Interviewer: The target is a bacterial cupin domain-containing protein: MKKNANLYDPSSASLSEEVTETLYVDEWVRIERIISTGQASPEGFWYDQKENEWVCVLEGQGAIQWEDGSTKVLDRGEWVLIPAHVRHRVLSTSATPPCIWLAFFWKC

The starting binder is an antibody Fv: VH: QVQLQQWGAGLLKPSETLSLTCAVYGGPFSAYYWSWIRQPPGKGLEWIGEINSSGRTNYNPSLKSRVTMSVDTSKNQFSLKVSSVTAADTAVYFCARVNILLQAMDVWGKGTTVTVSS VL: QSVLTQPPSASGTPGQRVSISCSGSSSRIFYSSVWWYQQLPGTAPKLLIFDNNLRPSGVPDRFSGSKSGTSASLAISGLRSEDEADYYCAAELAITLDVVFGTGTKVTVL

The two are predicted to dock like this:
């Protein structure tokens, strides 16, 4: 288990690319912190994940796009529930300040 | 502990259809994907595909035209069919549980040897 | 393209450290978590490492994984005779959910 208890602490990894940290994982749940600095999903890329996901933005701004073209812009403290196999992509993330995501994944 | 038991015909002629079944014991069938992997003699592992309890599949693109997987949730079983077999399909075939949250195959069957004769 | 390349063999004497590389396309492997499997002779593969560097319960800490750029690595420290096996990396492609195994590395303990 990670000893750092503050989700706003900086990553030790370079932020030139999106940084994903697994904070906790077992057979029931996975918890990740993700730090984006303007990265977005490549054109044509869609997540089609096996897990249900609850994700919120802790800092900055992130935008999610669904396959039907609809979007949701998430500011600090806002969240979305993404059911398994619902196709989505990251449309945009803020660089200044970096977008910090907190994500929970669980089985269907 | 979860255990996988697999069976099916071990000797086939060219052009026949390979058919294998894997049964899941000692754990839930739902909430996982179930996978088939094969290993030709003296060679590496090749992923064939995966299926979940609602019948959603993902297949290896190089095999997709010949592969069909299915589930029987009443028996906690999943099955593999590979049509139009050739000598290249000779391998040990493994079934495995895909743990979605680990994103890895964490429980494996013991393997079934399938030989395609001339 | 969708091949994970490993050296065909690696060897060491008991107590040494052995490392096995796993290389893929630079643009695609950034989005994949890497697994490692150990296959003892005549047995099914066993999960050794998931999520690049995490060990399942029961796997000794002398097995360690890392990922950097376009490559991943498995290290075996304190090499033991029971570590003689084939080792495979694996990854799931983000777009298609395809699983690709590495070409495999036979570890020999001298």

Where do they meet?

Designer: On strands bearing the target's Thr22, Val25 and Arg30, and loops bearing Glu27, Phe45, Lys50 and Lys107. Antibody residues take H: or L: for the heavy or light chain, numbered sequentially along each, while target residues have no prefix. Every structure and binding outcome here is computed, not measured. Each variant is compared with the reference, the best design so far.

Interviewer: H:Gln103, in CDR-H3, grazes Arg30 and Glu51. Weaker or stronger: the binder with H:Q103D?

Designer: Weaker, by prediction, and no reliable pose emerges. Aspartate is shorter and negatively charged, which may sit badly beside Glu51.

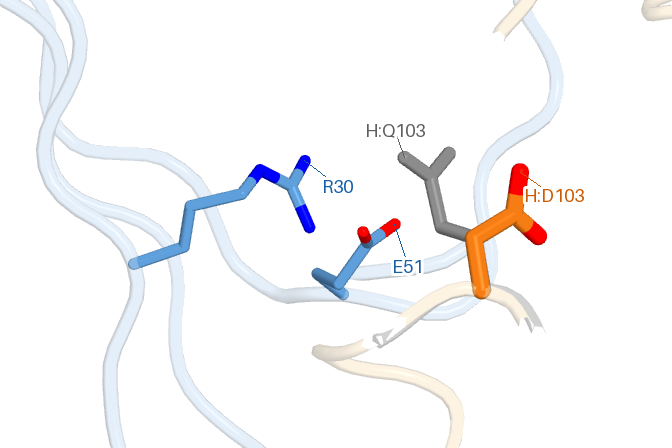
H:Q103D near Arg30 and Glu51, with the old side chain gray, the new one orange and target residues blue. Each close-up shows one of several predicted models, with close polar atoms joined by dashes; the description keeps to bonds found in a majority of the models.

Interviewer: H:Arg56, in CDR-H2, rests against His85. Could H:R56G weaken the interaction?

Designer: Yes, it is predicted to. The pose is uncertain, but besides removing the side chain, glycine may make the loop too flexible.

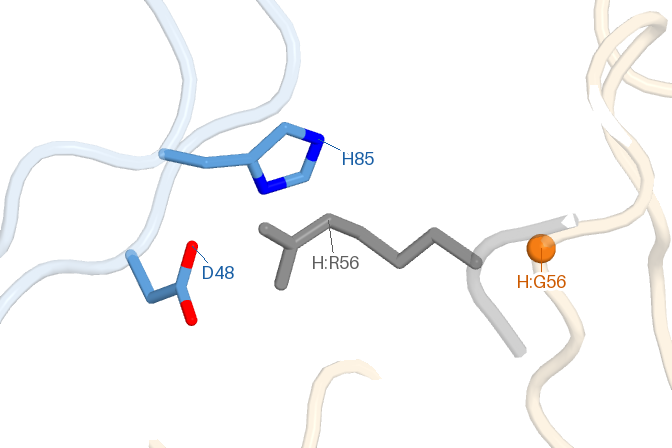
H:R56G with the target's Asp48 and His85.

Interviewer: The framework residue L:Phe50 leans on Val25. Does L:F50W hurt binding?

Designer: Yes, predicted binding suffers. The new contacts are unclear, though the larger indole ring may not fit where the phenyl ring does.

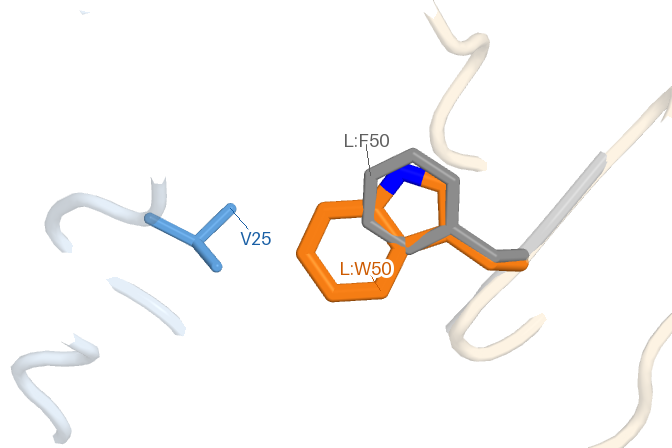
L:F50W beside Val25, overlaid on the reference pose.

Interviewer: H:Leu101, in CDR-H3, nestles among Glu27, Trp28, Val29, Phe105, Trp106 and Lys107, with a backbone hydrogen bond to Arg30. In CDR-L3, L:Ala94 and L:Ile95 touch Phe45. Weaker or stronger with H:L101D + L:A94F + L:I95L?

Designer: Weaker in the model, with no dependable pose. Putting a charge in leucine's largely nonpolar surroundings is a plausible cost, but the three mutations cannot be separated.

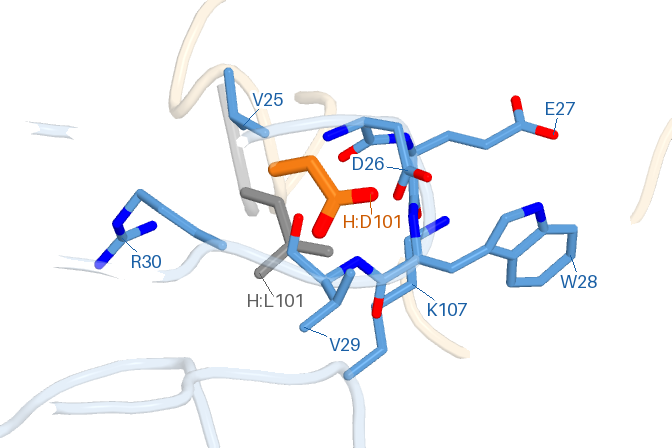
H:L101D with the target's Val25 through Arg30 and Lys107.

Interviewer: In CDR-H3, H:Val98 brushes Lys50, and H:Ile100 lies against Lys50 and Glu51. Could H:V98Y + H:I100Y weaken the interaction?

Designer: Yes, weaker binding is expected, and the binder cannot be placed with confidence. Two aromatic rings replacing compact branched side chains may crowd the loop.

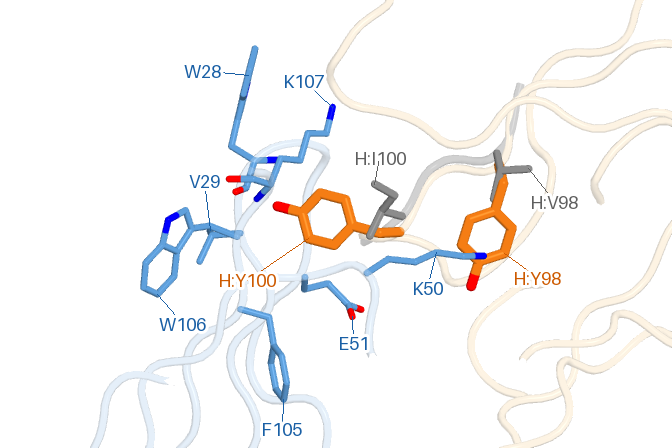
H:V98Y + H:I100Y overlaid on the reference pose, near Trp28, Lys50, Glu51 and Phe105.

Interviewer: H:Tyr32, in CDR-H1, hydrogen-bonds to Lys107, while H:Val98 has only that light touch on Lys50. Does H:Y32R + H:V98W hurt binding?

Designer: Yes, according to the prediction, which leaves the pose unresolved. Arginine might repel Lys107, or tryptophan might be too bulky at H:98.

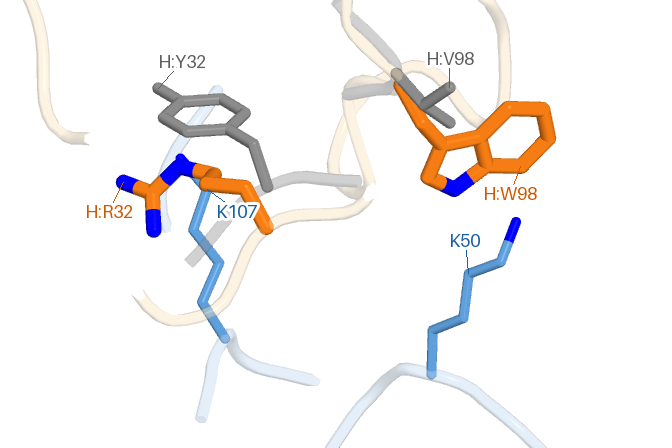
H:Y32R + H:V98W overlaid on the reference pose, with Lys50 and Lys107.

Interviewer: H:Arg56 contacts His85, and H:Ile100 contacts Lys50 and Glu51. Weaker or stronger with H:R56Y + H:I100V?

Designer: Predicted weaker, without a trustworthy structure. Valine may fill isoleucine's space less well, but neither mutation is isolated. The starting design is still the reference.

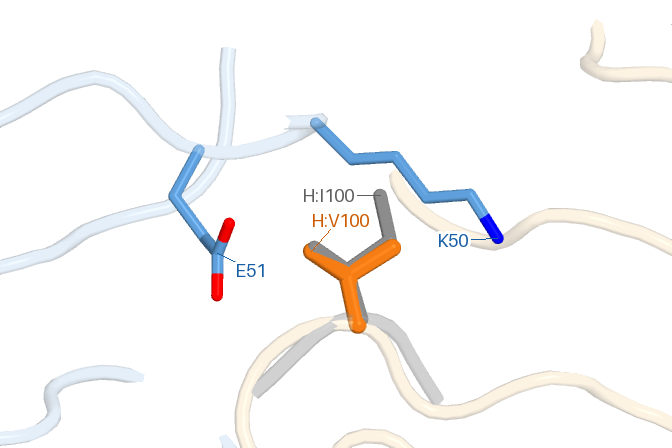
H:I100V beside Lys50 and Glu51.

Interviewer: H:Leu101 sits between the Glu27 to Val29 and Phe105 to Lys107 stretches. Could H:L101I weaken the interaction?

Designer: Unlikely; modelled binding stays similar, so the reference keeps leucine. Isoleucine retains the backbone bond and trades Phe105 for packing against Arg30 and Glu51, while H:Ile100 loses Glu51. The pocket seems to accept another aliphatic side chain of the same size.

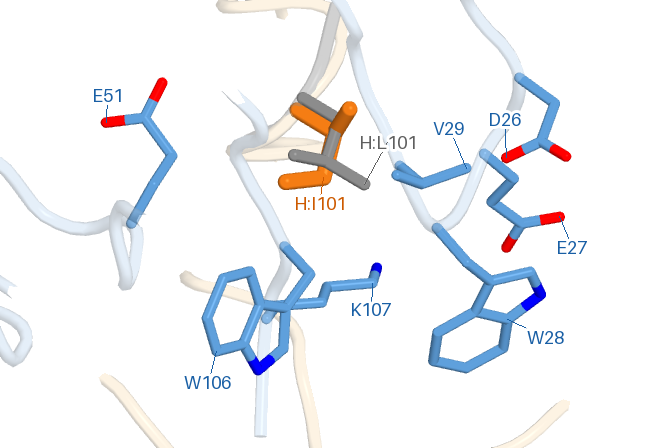
H:L101I among Glu27, Trp28, Val29, Glu51, Trp106 and Lys107.

Interviewer: L:Asp51, in CDR-L2, hydrogen-bonds to Thr22. Does L:D51L hurt binding?

Designer: No, it is predicted to help greatly, and this becomes the reference. Leucine gives up that bond and lies against Val25 and Arg30. Elsewhere, H:Gln103 gains a hydrogen bond to Glu51, and L:Phe50 leaves Val25. Valine and the hydrocarbon stem of arginine probably form a patch that suits leucine better than a carboxylate, which is costly to strip of water.

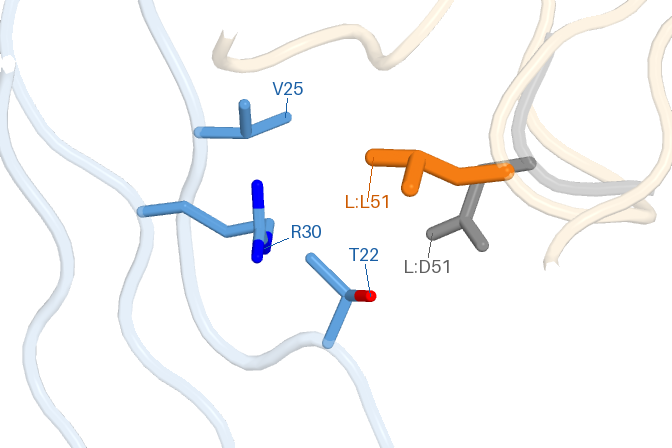
L:D51L with Thr22, Val25 and Arg30.

Interviewer: In this reference, L:Phe30 of CDR-L1 only skims Glu17, and L:Ile95 rests on Phe45. Weaker or stronger with L:F30R + L:I95S?

Designer: Stronger, by prediction, and both carry forward. L:Arg30 forms a salt bridge with Glu17, and L:Ser95 a backbone hydrogen bond with Arg87. Lys107 now bonds with H:Ala31 through the backbone instead of with H:Tyr32, and H:Leu101 shifts its packing from Trp106 to Arg30. Polar partners plausibly suit these charged target residues, though each mutation's share is unknown.

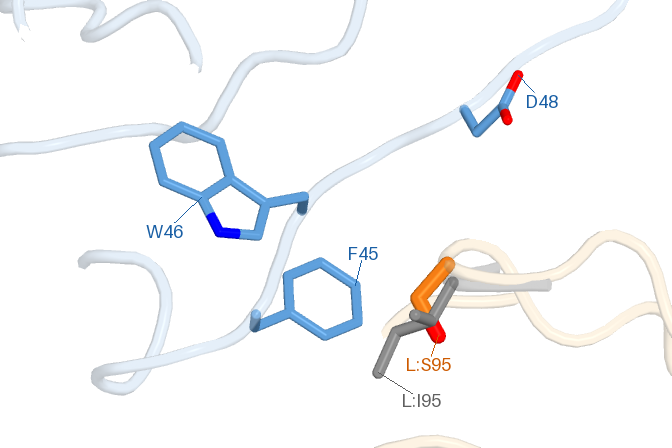
L:I95S near Phe45, Trp46 and Asp48.

Interviewer: H:Leu101 fills its pocket, and L:Leu54, in CDR-L2, touches Thr22. Could H:L101W + L:L54V weaken the interaction?

Designer: Yes, the computed loss is large, and no credible pose remains. Tryptophan may overfill the pocket, although the shorter valine could also lose Thr22.

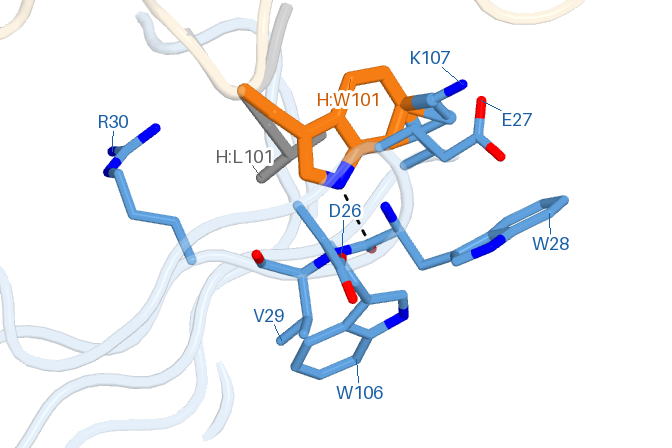
H:L101W with Asp26 through Arg30, Trp106 and Lys107.

Interviewer: H:Asn58, in CDR-H2, just reaches Lys50, which forms a salt bridge with L:Glu92 of CDR-L3. H:Leu101 sits as before. Does H:N58Y + H:L101W + L:E92T hurt binding?

Designer: Yes, badly, in the prediction, and the contacts cannot be read reliably. Tryptophan is again a suspect, but threonine also removes a charge that pairs with Lys50.

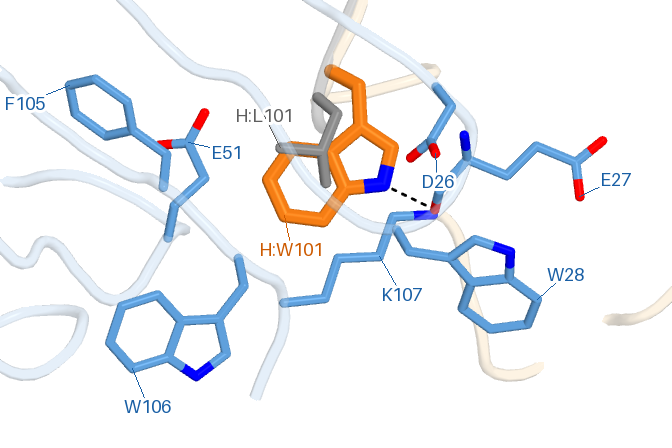
H:L101W near Glu27, Trp28, Glu51 and Phe105 through Lys107.

Interviewer: L:Tyr31, in CDR-L1, lies against Pro42 and Phe45. Weaker or stronger with L:Y31V?

Designer: Weaker, as modelled. Valine keeps Phe45 but loses Pro42, while H:Leu101 moves its packing from Arg30 to Trp106. Tyrosine's broad ring probably spans this loop surface in a way valine cannot.

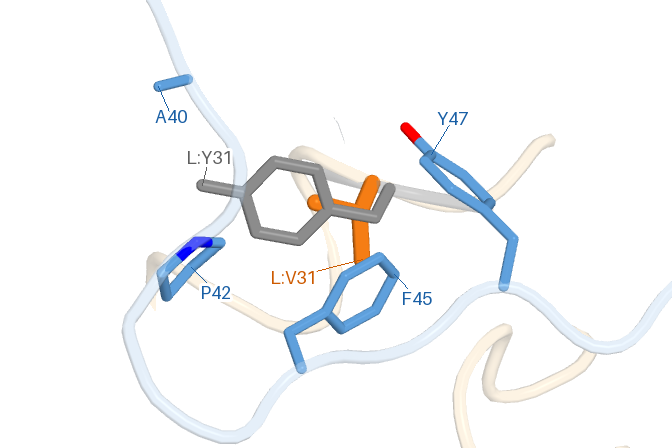
L:Y31V with Ala40, Pro42, Phe45 and Tyr47.

Interviewer: H:Ala31, in CDR-H1, touches Lys107 and makes a backbone hydrogen bond to it. Could H:A31G weaken the interaction?

Designer: Unlikely; predicted binding is about the same, and alanine stays. Glycine keeps the bond but loses the packing. H:Tyr32 also loses a hydrogen bond to Glu27, and H:Leu101 again trades Arg30 packing for Trp106. The methyl group appears to matter little.

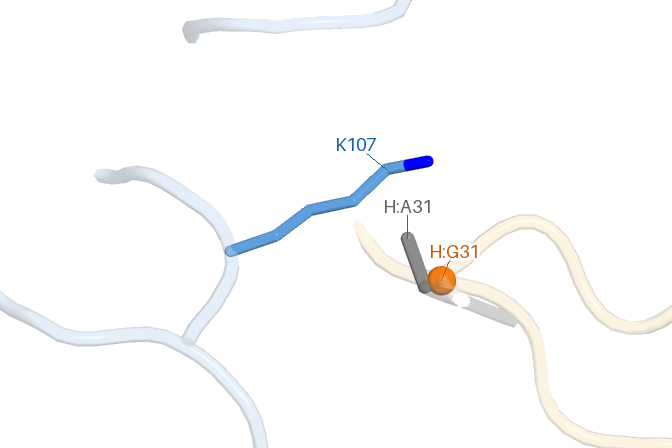
H:A31G beside Lys107.

Interviewer: H:Arg56 now both touches and hydrogen-bonds to His85. L:Ser33, in CDR-L1, has no lasting target contact, and L:Ser95 has its backbone bond to Arg87. Does H:R56Y + L:S33K + L:S95N hurt binding?

Designer: No, it is expected to help, and all three enter the reference. L:Lys33 forms a salt bridge with Glu32, despite lying near the target's positive Arg30. L:Asn95 settles against Phe45, while H:Tyr56 finds no stable partner. H:Leu102 gains Val25, and H:Leu101 packs against Trp106 in place of Arg30. The salt bridge may outweigh the lost bonds and nearby repulsion, but no variant tests it alone.

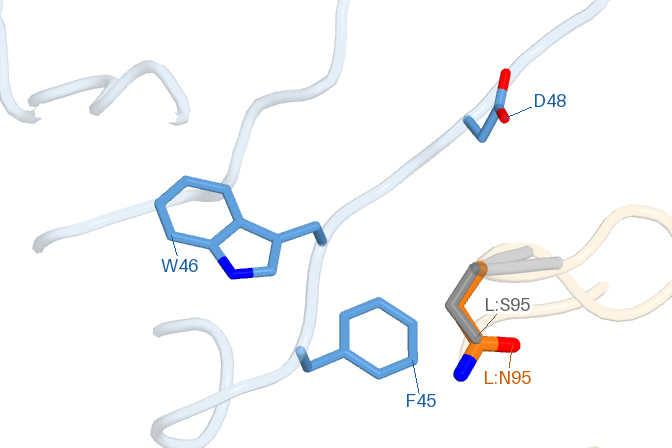
L:S95N near Phe45, Trp46 and Asp48.

Interviewer: H:Tyr33, in CDR-H1, leans on Lys50 and hydrogen-bonds to His85. L:Leu51 covers Val25 and Arg30, and L:Leu97, in CDR-L3, touches Asp48 and Lys50. Weaker or stronger with H:Y33A + L:L51F + L:L97I?

Designer: Far weaker, by prediction. Alanine loses both of tyrosine's partners, phenylalanine keeps only Arg30, and isoleucine only Asp48. L:Ala94 also loses its Tyr47 contact and its backbone-to-backbone bond with Asp48. Thinner packing around Lys50 and Val25 probably contributes, with no single mutation clearly responsible.

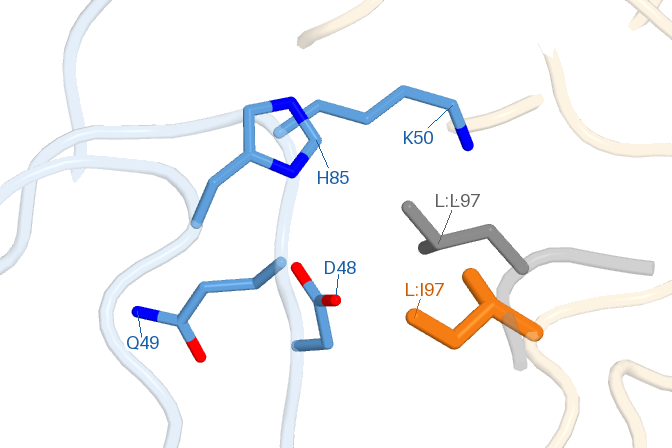
L:L97I with Asp48, Gln49, Lys50 and His85.

Interviewer: H:Leu101 occupies its pocket, and L:Asn95 rests on Phe45. Could H:L101N + L:N95L weaken the interaction?

Designer: Yes, modelled binding falls sharply. H:Asn101 hydrogen-bonds to the backbone of Glu27 and Trp28 and keeps Val29 and the Arg30 bond, but loses Phe105 through Lys107. L:Leu95 merely brushes Trp46, Asp48 and Arg87, and L:Ala94 moves from Tyr47 to Phe45. The new bonds may not repay the lost nonpolar packing, though the light-chain mutation could also cost.

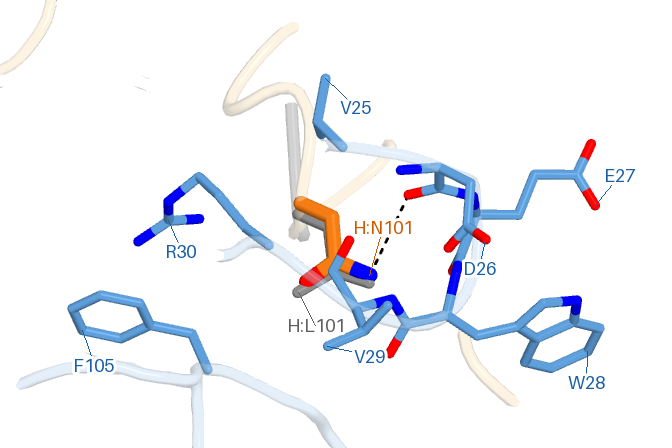
H:L101N with Val25 through Arg30 and Phe105.

Interviewer: In CDR-H3, H:Asn99 hydrogen-bonds to Glu27, and H:Leu102 touches Val25. Does H:N99T + H:L102K hurt binding?

Designer: Yes, it is predicted to hurt greatly, so the reference stands. Lysine makes no persistent contact, and threonine meets Asp68, outside the site. That suggests the binder shifts position, perhaps because both original contacts are gone.

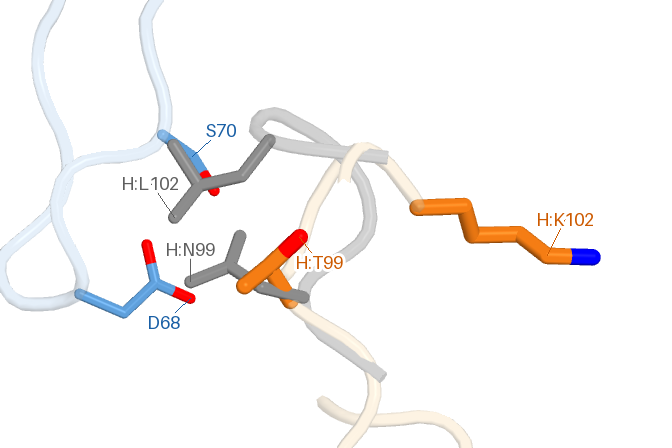
H:N99T + H:L102K near Asp68 and Ser70, with the reference binder overlaid on the variant's pose.

Interviewer: Which design comes out best overall?

Designer: The one carrying H:R56Y + L:F30R + L:S33K + L:D51L + L:I95N relative to the start. Its predicted binding is far stronger, and its interface is modelled with confidence. Its sequence is: VH: QVQLQQWGAGLLKPSETLSLTCAVYGGPFSAYYWSWIRQPPGKGLEWIGEINSSGYTNYNPSLKSRVTMSVDTSKNQFSLKVSSVTAADTAVYFCARVNILLQAMDVWGKGTTVTVSS VL: QSVLTQPPSASGTPGQRVSISCSGSSSRIRYSKVWWYQQLPGTAPKLLIFLNNLRPSGVPDRFSGSKSGTSASLAISGLRSEDEADYYCAAELANTLDVVFGTGTKVTVL

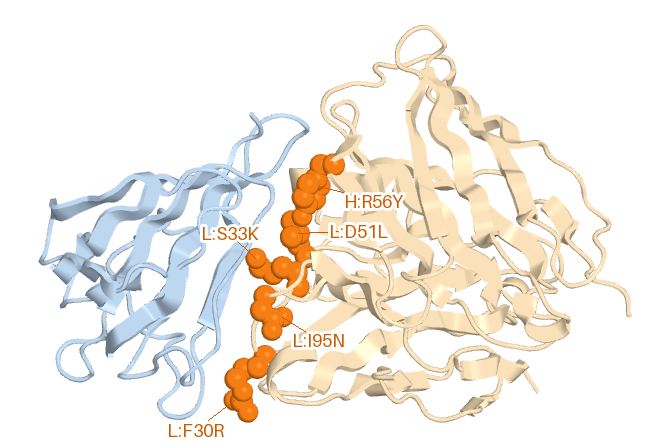
The whole final complex, with the target pale blue, the binder pale orange and side chains that differ from the start as orange spheres.

Interviewer: So what does this target want from a binder?

Designer: The predictions favor medium-sized aliphatic side chains at two places: leucine or isoleucine at H:101, in the pocket by Val29, and leucine at L:51, over Val25 and Arg30. L:D51L is the clearest gain from a single mutation. They also favor tyrosine over valine at L:31, against Pro42 and Phe45.

Around that packing, the favored design matches charges. Lys50 pairs with H:Glu50 and L:Glu92 and is flanked by H:Tyr33, H:Ile100 and L:Leu97. Positive side chains at L:30 and L:33 meet Glu17 and Glu32, while the neutral amides of H:Asn99 and H:Gln103 bond to Glu27 and Glu51. Most of these roles rest on modelled contacts or combined mutations, so they are less certain. H:31 tolerates glycine, and L:95 accepts small polar residues.

The predictions argue against aspartate at H:103 or L:51, glycine at H:56 and tryptophan at L:50. With the caution due to combined mutations, they also discourage aromatics at H:98 and H:100, lysine at H:102, stripping the contacts around Lys50, and charged, polar or oversized side chains at H:101.